# Design review: a minibinder against a bacterial VRR-NUC domain-containing protein

The target was a bacterial VRR-NUC domain-containing protein.

Target sequence: MKPQGKKQKGSKAERQFAQLLVDTGLDQYAKRMPLSGAVKGLDTDIMTKLPLAIEVKAQETWKPLEYYKQADMANPNRGRLTTIVAMTKNREPFYIFLTADDFLTILDYAVQGGWPDG

Starting binder sequence: SLEEFSIRVDIILMNLKGFPEDDVILVFKEFNKEWVEENRDYVKENGVDVEELEEESIAYIRRQLQ

All structures and outcomes here were computed from models of the binding interface, not measured.

## 1. V27L

Computationally, the binder carrying V27L bound less well than the starting design, which remained the baseline. V27, in binder helix 2, had only grazed target M33, P34, L35 and V39. The mutant could not be placed reliably on the target, and those faint contacts did not explain why.

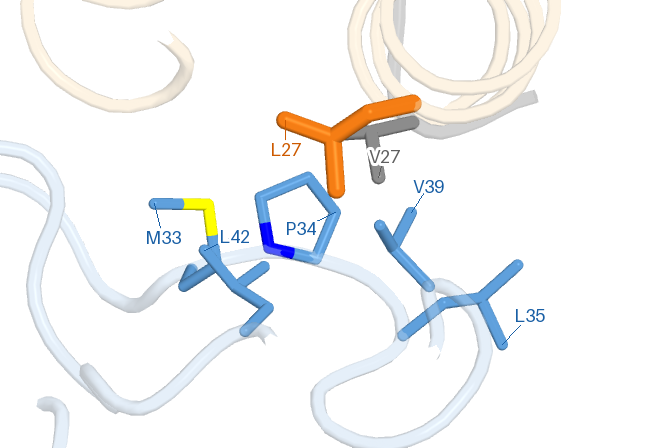
V27L beside target M33, P34, L35, V39 and L42, with the old side chain gray, the new one orange and target residues blue. Here and below, any dashes link polar atoms that lie close in one sampled model; the text goes by what most predictions agree on, which may be fewer bonds.

## 2. I7L

With I7L, binding would probably be compromised. I7, in binder helix 1, had rested against target Y29, and the leucine mutant had no dependable binding geometry. Both side chains are hydrophobic and equal in size, so the position of the branch may have mattered.

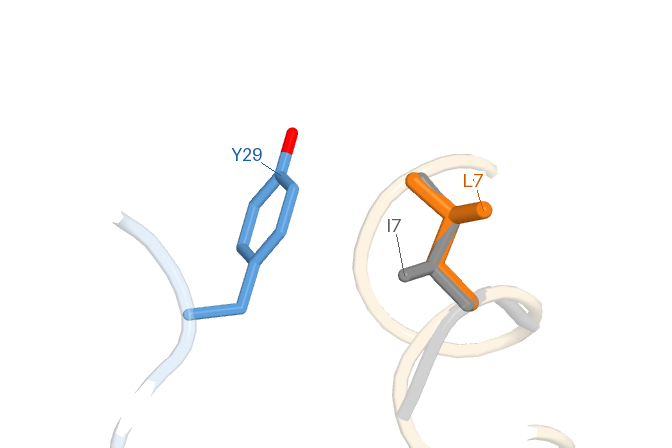
I7L beside target Y29.

## 3. N15W+K17D+V27M

Given N15W+K17D+V27M, the mutant was expected to roughly equal the baseline, and it was not kept. Binder W15 retained asparagine's contact with target M33 and hydrogen bond to the T48 backbone, while also reaching L42, T44 and L81. Binder D17 replaced a like-charge pairing with a salt bridge to target R80, and binder M27 met target V39 and L42.

However, the binder shifted: its M14 lost a backbone hydrogen bond to target R80, and its L16 left target M33 and L42. Gains and losses may have cancelled.

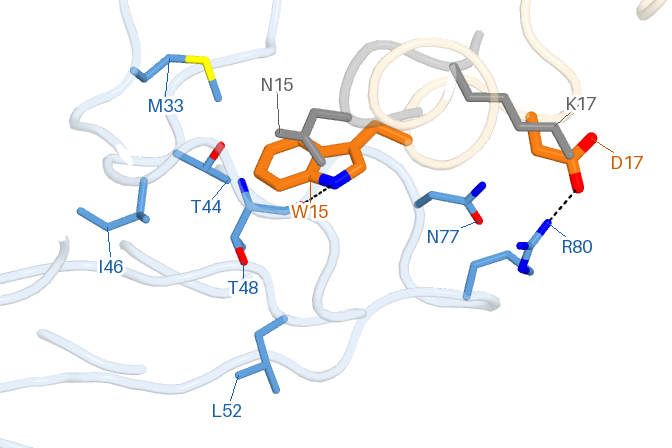
N15W+K17D among target M33, T44, I46, T48, L52, N77 and R80.

## 4. I11T+I12F+L16Y

In the models, the binder carrying I11T+I12F+L16Y bound far less well than the baseline. Along helix 1, I11 had lain against target M47 and T48, I12 against M47, and L16 against M33 and L42. No reliable complex emerged. Adding a polar group and bulky rings may have disrupted this hydrophobic face, though no mutation could be blamed alone.

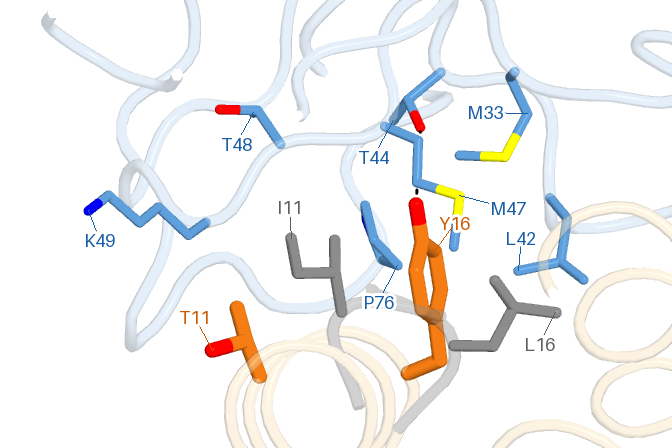
I11T+L16Y among target M33, L42, T44, M47, T48, K49 and P76.

## 5. E30I

E30I would probably weaken binding. In helix 2, E30 had leaned on target P34 and L35. Isoleucine might seem to suit those nonpolar neighbours, yet the mutant's placement was uncertain, suggesting that hydrophobicity could not substitute for glutamate's reach or polar tip.

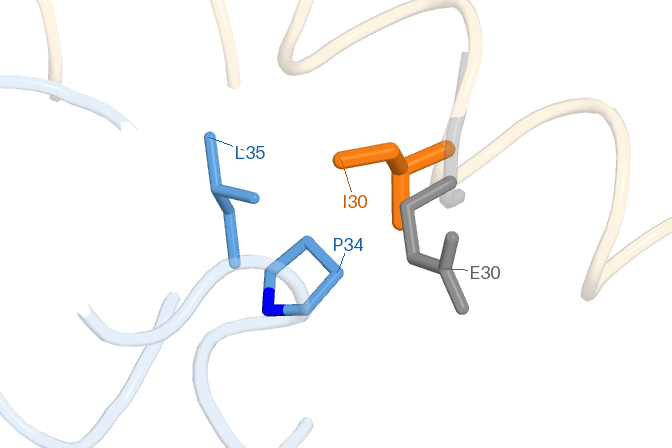
E30I beside target P34 and L35.

## 6. I7Y

The I7Y mutant was expected to fall short of the baseline. A tyrosine could in principle stack with target Y29, the partner of binder I7, but the models gave no trustworthy arrangement. Together with I7L, this pointed to a preference for isoleucine's particular shape.

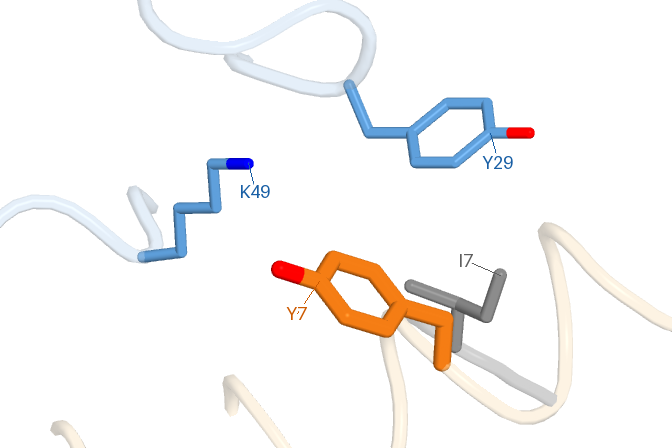
I7Y beside target Y29 and K49.

## 7. E38R

Computed binding with E38R compared unfavorably with the baseline. E38, in helix 2, had formed a salt bridge with target K31. Arginine reversed the charge, plausibly turning attraction into repulsion, although the mutant's position was too uncertain to show this.

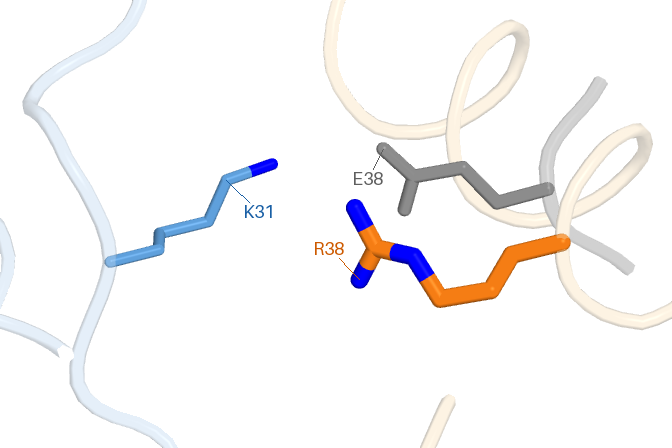
E38R beside target K31.

## 8. D23T

With D23T, binding would probably be improved, and this mutant became the baseline. D23, in helix 2, had pressed against target V39, which threonine only skimmed. Elsewhere, binder I11 gained contact with target Y29, and binder K17 gained a backbone hydrogen bond to target N77. Binder L16 lost target L42, and binder F19 lost target V39 and G41.

Removing a charge from beside a hydrophobic side chain may have lowered the cost of shedding water, though the rearranged contacts could also have contributed.

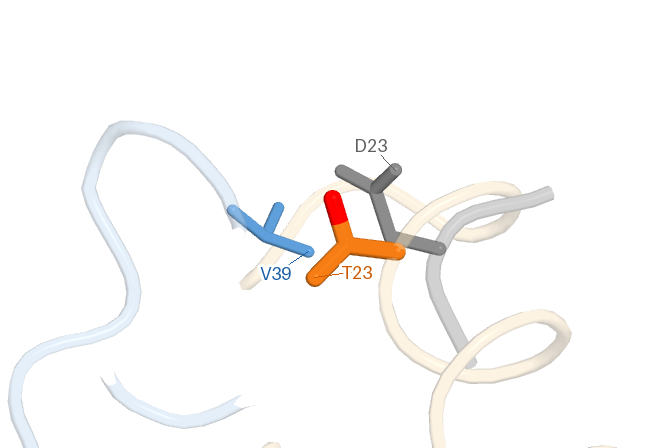
D23T beside target V39.

## 9. F31L

Given F31L, the mutant was expected to fall far short of the new baseline. F31, in helix 2, had only brushed target P34 and M47, and leucine lightly touched these and K31. That hardly explained the drop. The effect may have been indirect, since binder R8 and I11 lost their packing against target Y29, and binder K17 lost its bond to target N77.

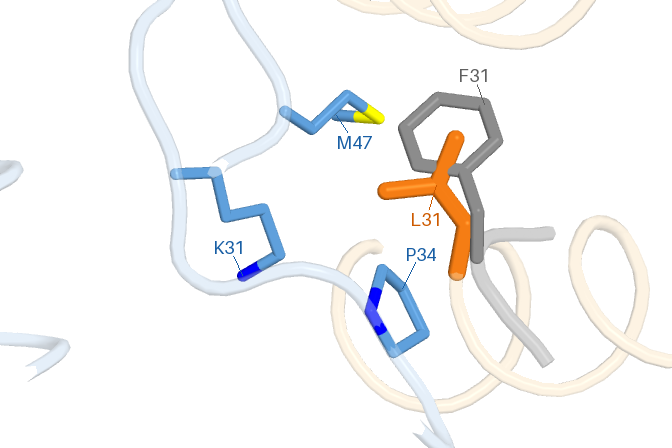
F31L beside target K31, P34 and M47.

## 10. N15Q

Computationally, the binder carrying N15Q bound better than the baseline, and the mutation was carried forward with D23T. Near the end of helix 1, N15 had touched target M33, hydrogen-bonded to the T48 backbone and used its own backbone to bond with N77. Glutamine kept all of these and added hydrogen bonds to target T44 and the backbones of L50 and L52.

Its extra methylene apparently brought the amide within reach of more partners. The gain came despite binder I11 losing target Y29 and binder E34 losing its salt bridge to target K31.

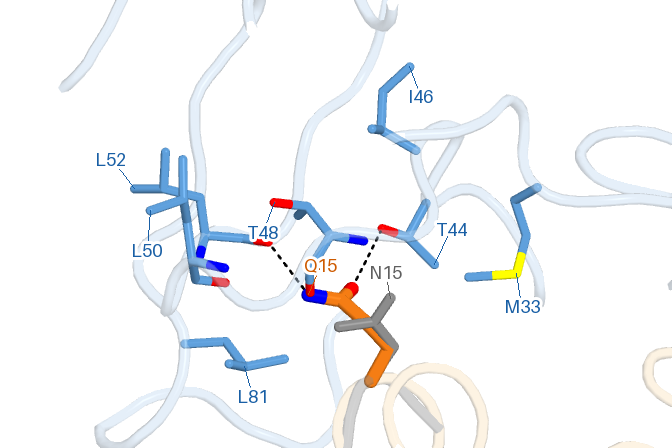
N15Q among target M33, T44, I46, T48, L50, L52 and L81.

## 11. G18I

G18I would probably compromise binding severely. G18, in the loop between the binder's helices, had made only glancing contact with target P76 and N77, and the mutant found no convincing placement. A bulky, branched residue may have crowded that target loop or strained the binder's turn.

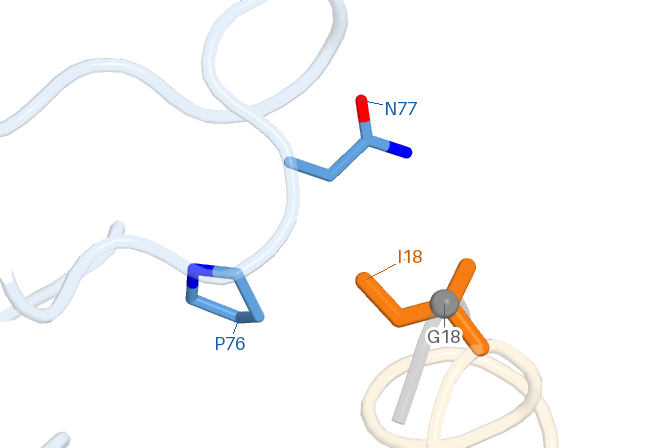
G18I beside target P76 and N77.

## 12. E4R

The E4R mutant was expected to trail the baseline by a wide margin. Arginine still lay against target Y29, as glutamate had, but contacts changed at the far end of helix 1. Binder M14 switched its backbone hydrogen bond from target R80 to N77, while binder Q15 and K17 lost their bonds to target T44 and N77, respectively. The longer, positive side chain may have altered how the helix sat.

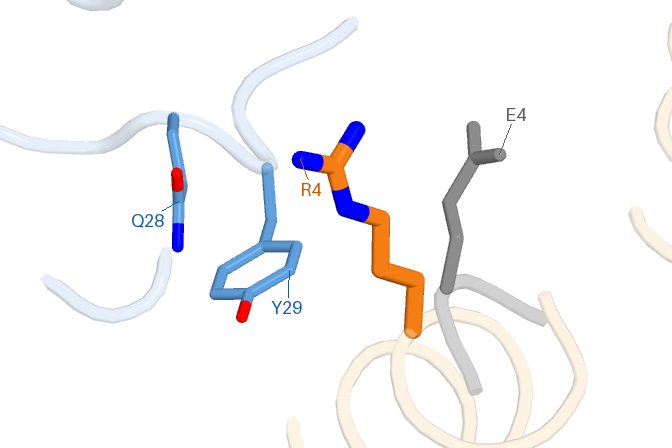
E4R beside target Q28 and Y29.

## 13. E38T

In the models, the binder carrying E38T bound less well than the baseline. Threonine gave up the salt bridge to target K31 and made no lasting contact of its own. Binder Q15 also lost its bond to target T44, and binder F31 left target M47. As with E38R, the likely lesson was that target K31 favored an acidic partner here.

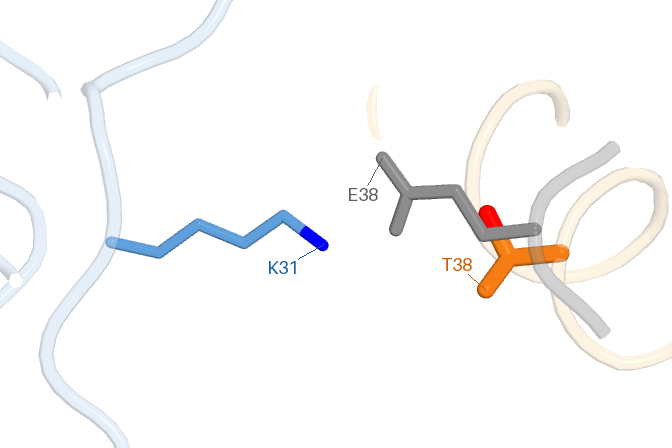
E38T beside target K31.

## 14. L16H+E30A+E34Q

With L16H+E30A+E34Q, binding would probably be greatly weakened. Binder H16 kept target M33 and added L42, and binder A30 still met target P34 and L35, but E34Q removed a salt bridge to target R32. Binder Q15 gained a bond to the target I46 backbone while losing M33 and T44, and binder M14 lost its bond to target R80. The mutations' individual effects could not be separated.

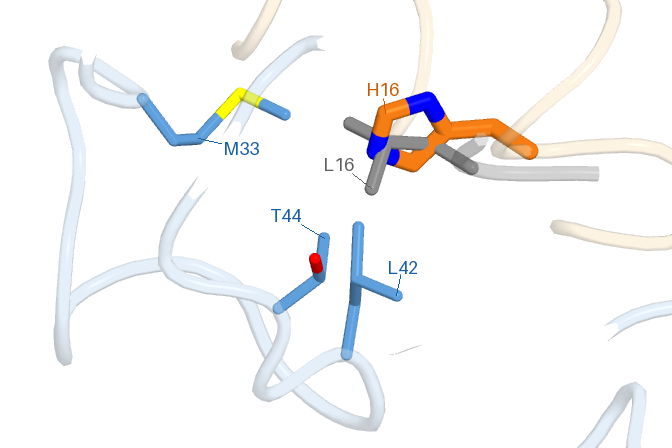
L16H beside target M33, L42 and T44.

## 15. E4D+R8Q+G18A

Given E4D+R8Q+G18A, the mutant was expected to surpass the baseline, and all three mutations were kept. Binder D4 stayed against target Y29 and added a hydrogen bond to it. Binder Q8, also in helix 1, kept target Y29 and M47 but gave up arginine's bond to the Y29 backbone and its contact with K31, possibly easing repulsion between positive charges.

Binder A18 settled against target P76, suggesting room for a methyl group where isoleucine had fared badly. Binder I11 regained target Y29, while binder Q15 lost its bond to target T44, which therefore seemed dispensable. No single mutation could be credited.

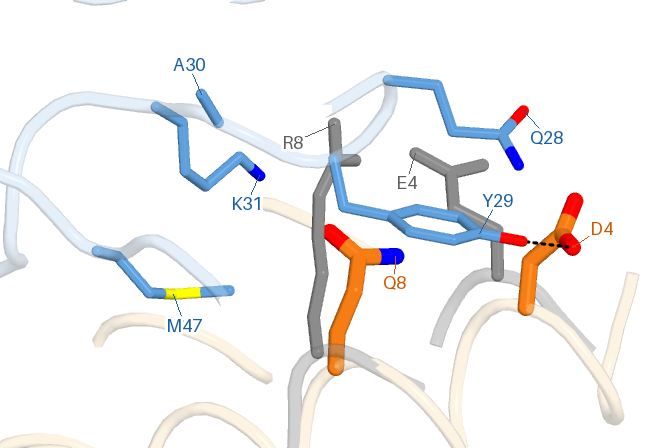
E4D+R8Q among target Q28, Y29, A30, K31 and M47.

## 16. E30D

Computed binding with E30D was far poorer than for the new baseline. Aspartate kept both the charge and the contacts with target P34 and L35, but helix 1 changed partners. Binder Q8 lost target M47, binder Q15 traded target M33 for M47, and binder M14 moved its backbone bond from target R80 to N77. The shorter side chain may have subtly reseated the binder.

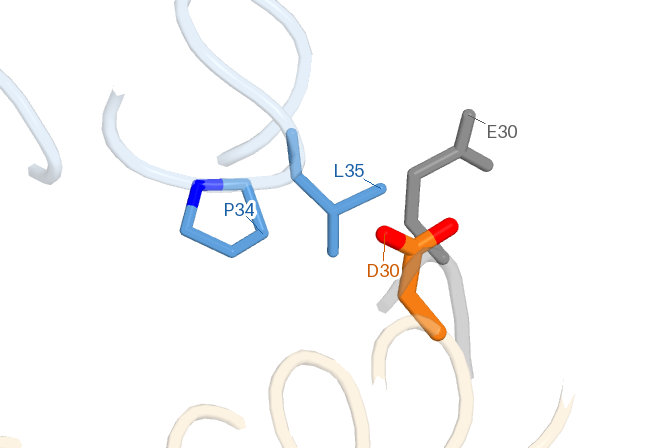
E30D beside target P34 and L35.

## 17. E30N

E30N would probably impair binding heavily. Asparagine also stayed against target P34 and L35, with the same changes along helix 1 as aspartate. Charged and neutral replacements thus fared alike, implicating glutamate's length, although the local contacts did not reveal why it mattered.

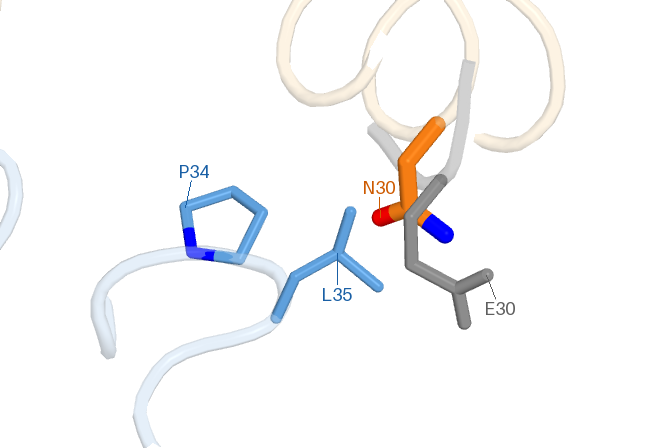
E30N beside target P34 and L35.

## 18. Q15R+K17A+E38T

Given Q15R+K17A+E38T, the mutant was expected to fall far below the baseline, and it could not be positioned with confidence. Q15R replaced the amide that had bonded to the backbones of target T48, L50 and L52. K17A removed both packing and a like charge beside target R80, and E38T removed the acidic partner of target K31. E38T had been unfavorable alone, but each mutation's share here was unknown.

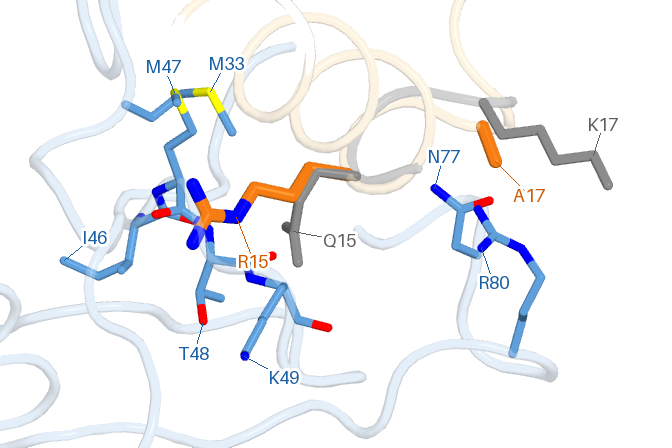
Q15R+K17A, with the mutant laid onto the earlier design's pose, among target M33, I46, M47, T48, K49, N77 and R80.

## The best design and what the target favored

The best design carried E4D+R8Q+N15Q+G18A+D23T. It was predicted to bind far better than the starting design, with a confidently modelled interface.

Final binder sequence: SLEDFSIQVDIILMQLKAFPEDTVILVFKEFNKEWVEENRDYVKENGVDVEELEEESIAYIRRQLQ

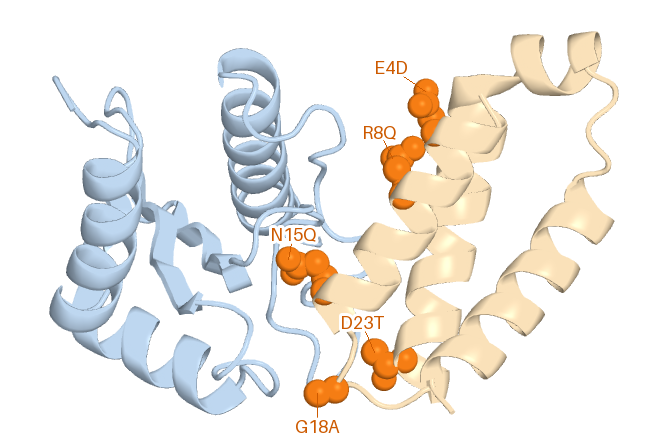
The whole final complex, with the target pale blue, the binder pale orange and side chains that differ from the start as orange spheres.

The predictions favored a binder whose first helix lay across the target's loops. Binder I7, I11, I12 and L16 supplied a hydrophobic face for target Y29, M47 and M33, with D4 and Q8 as polar partners for target Y29. Glutamine at binder position 15 reached the backbones of target T48, L50 and L52, and helped as a single mutation. Nearby, binder M14 met target K49 and R80, while a small A18 and aromatic F19 covered target P76.

On helix 2, the models favored threonine over aspartate at 23, phenylalanine at 31, and glutamate at both 30, against target P34 and L35, and 38, opposite target K31. They disfavored arginine at binder positions 4 and 38, a bulky branched residue at 18, shorter side chains at 30, tyrosine at 7, and leucine at 7, 27 or 31. Neither a conservative substitution nor a lightly contacting position was reliably safe in these predictions.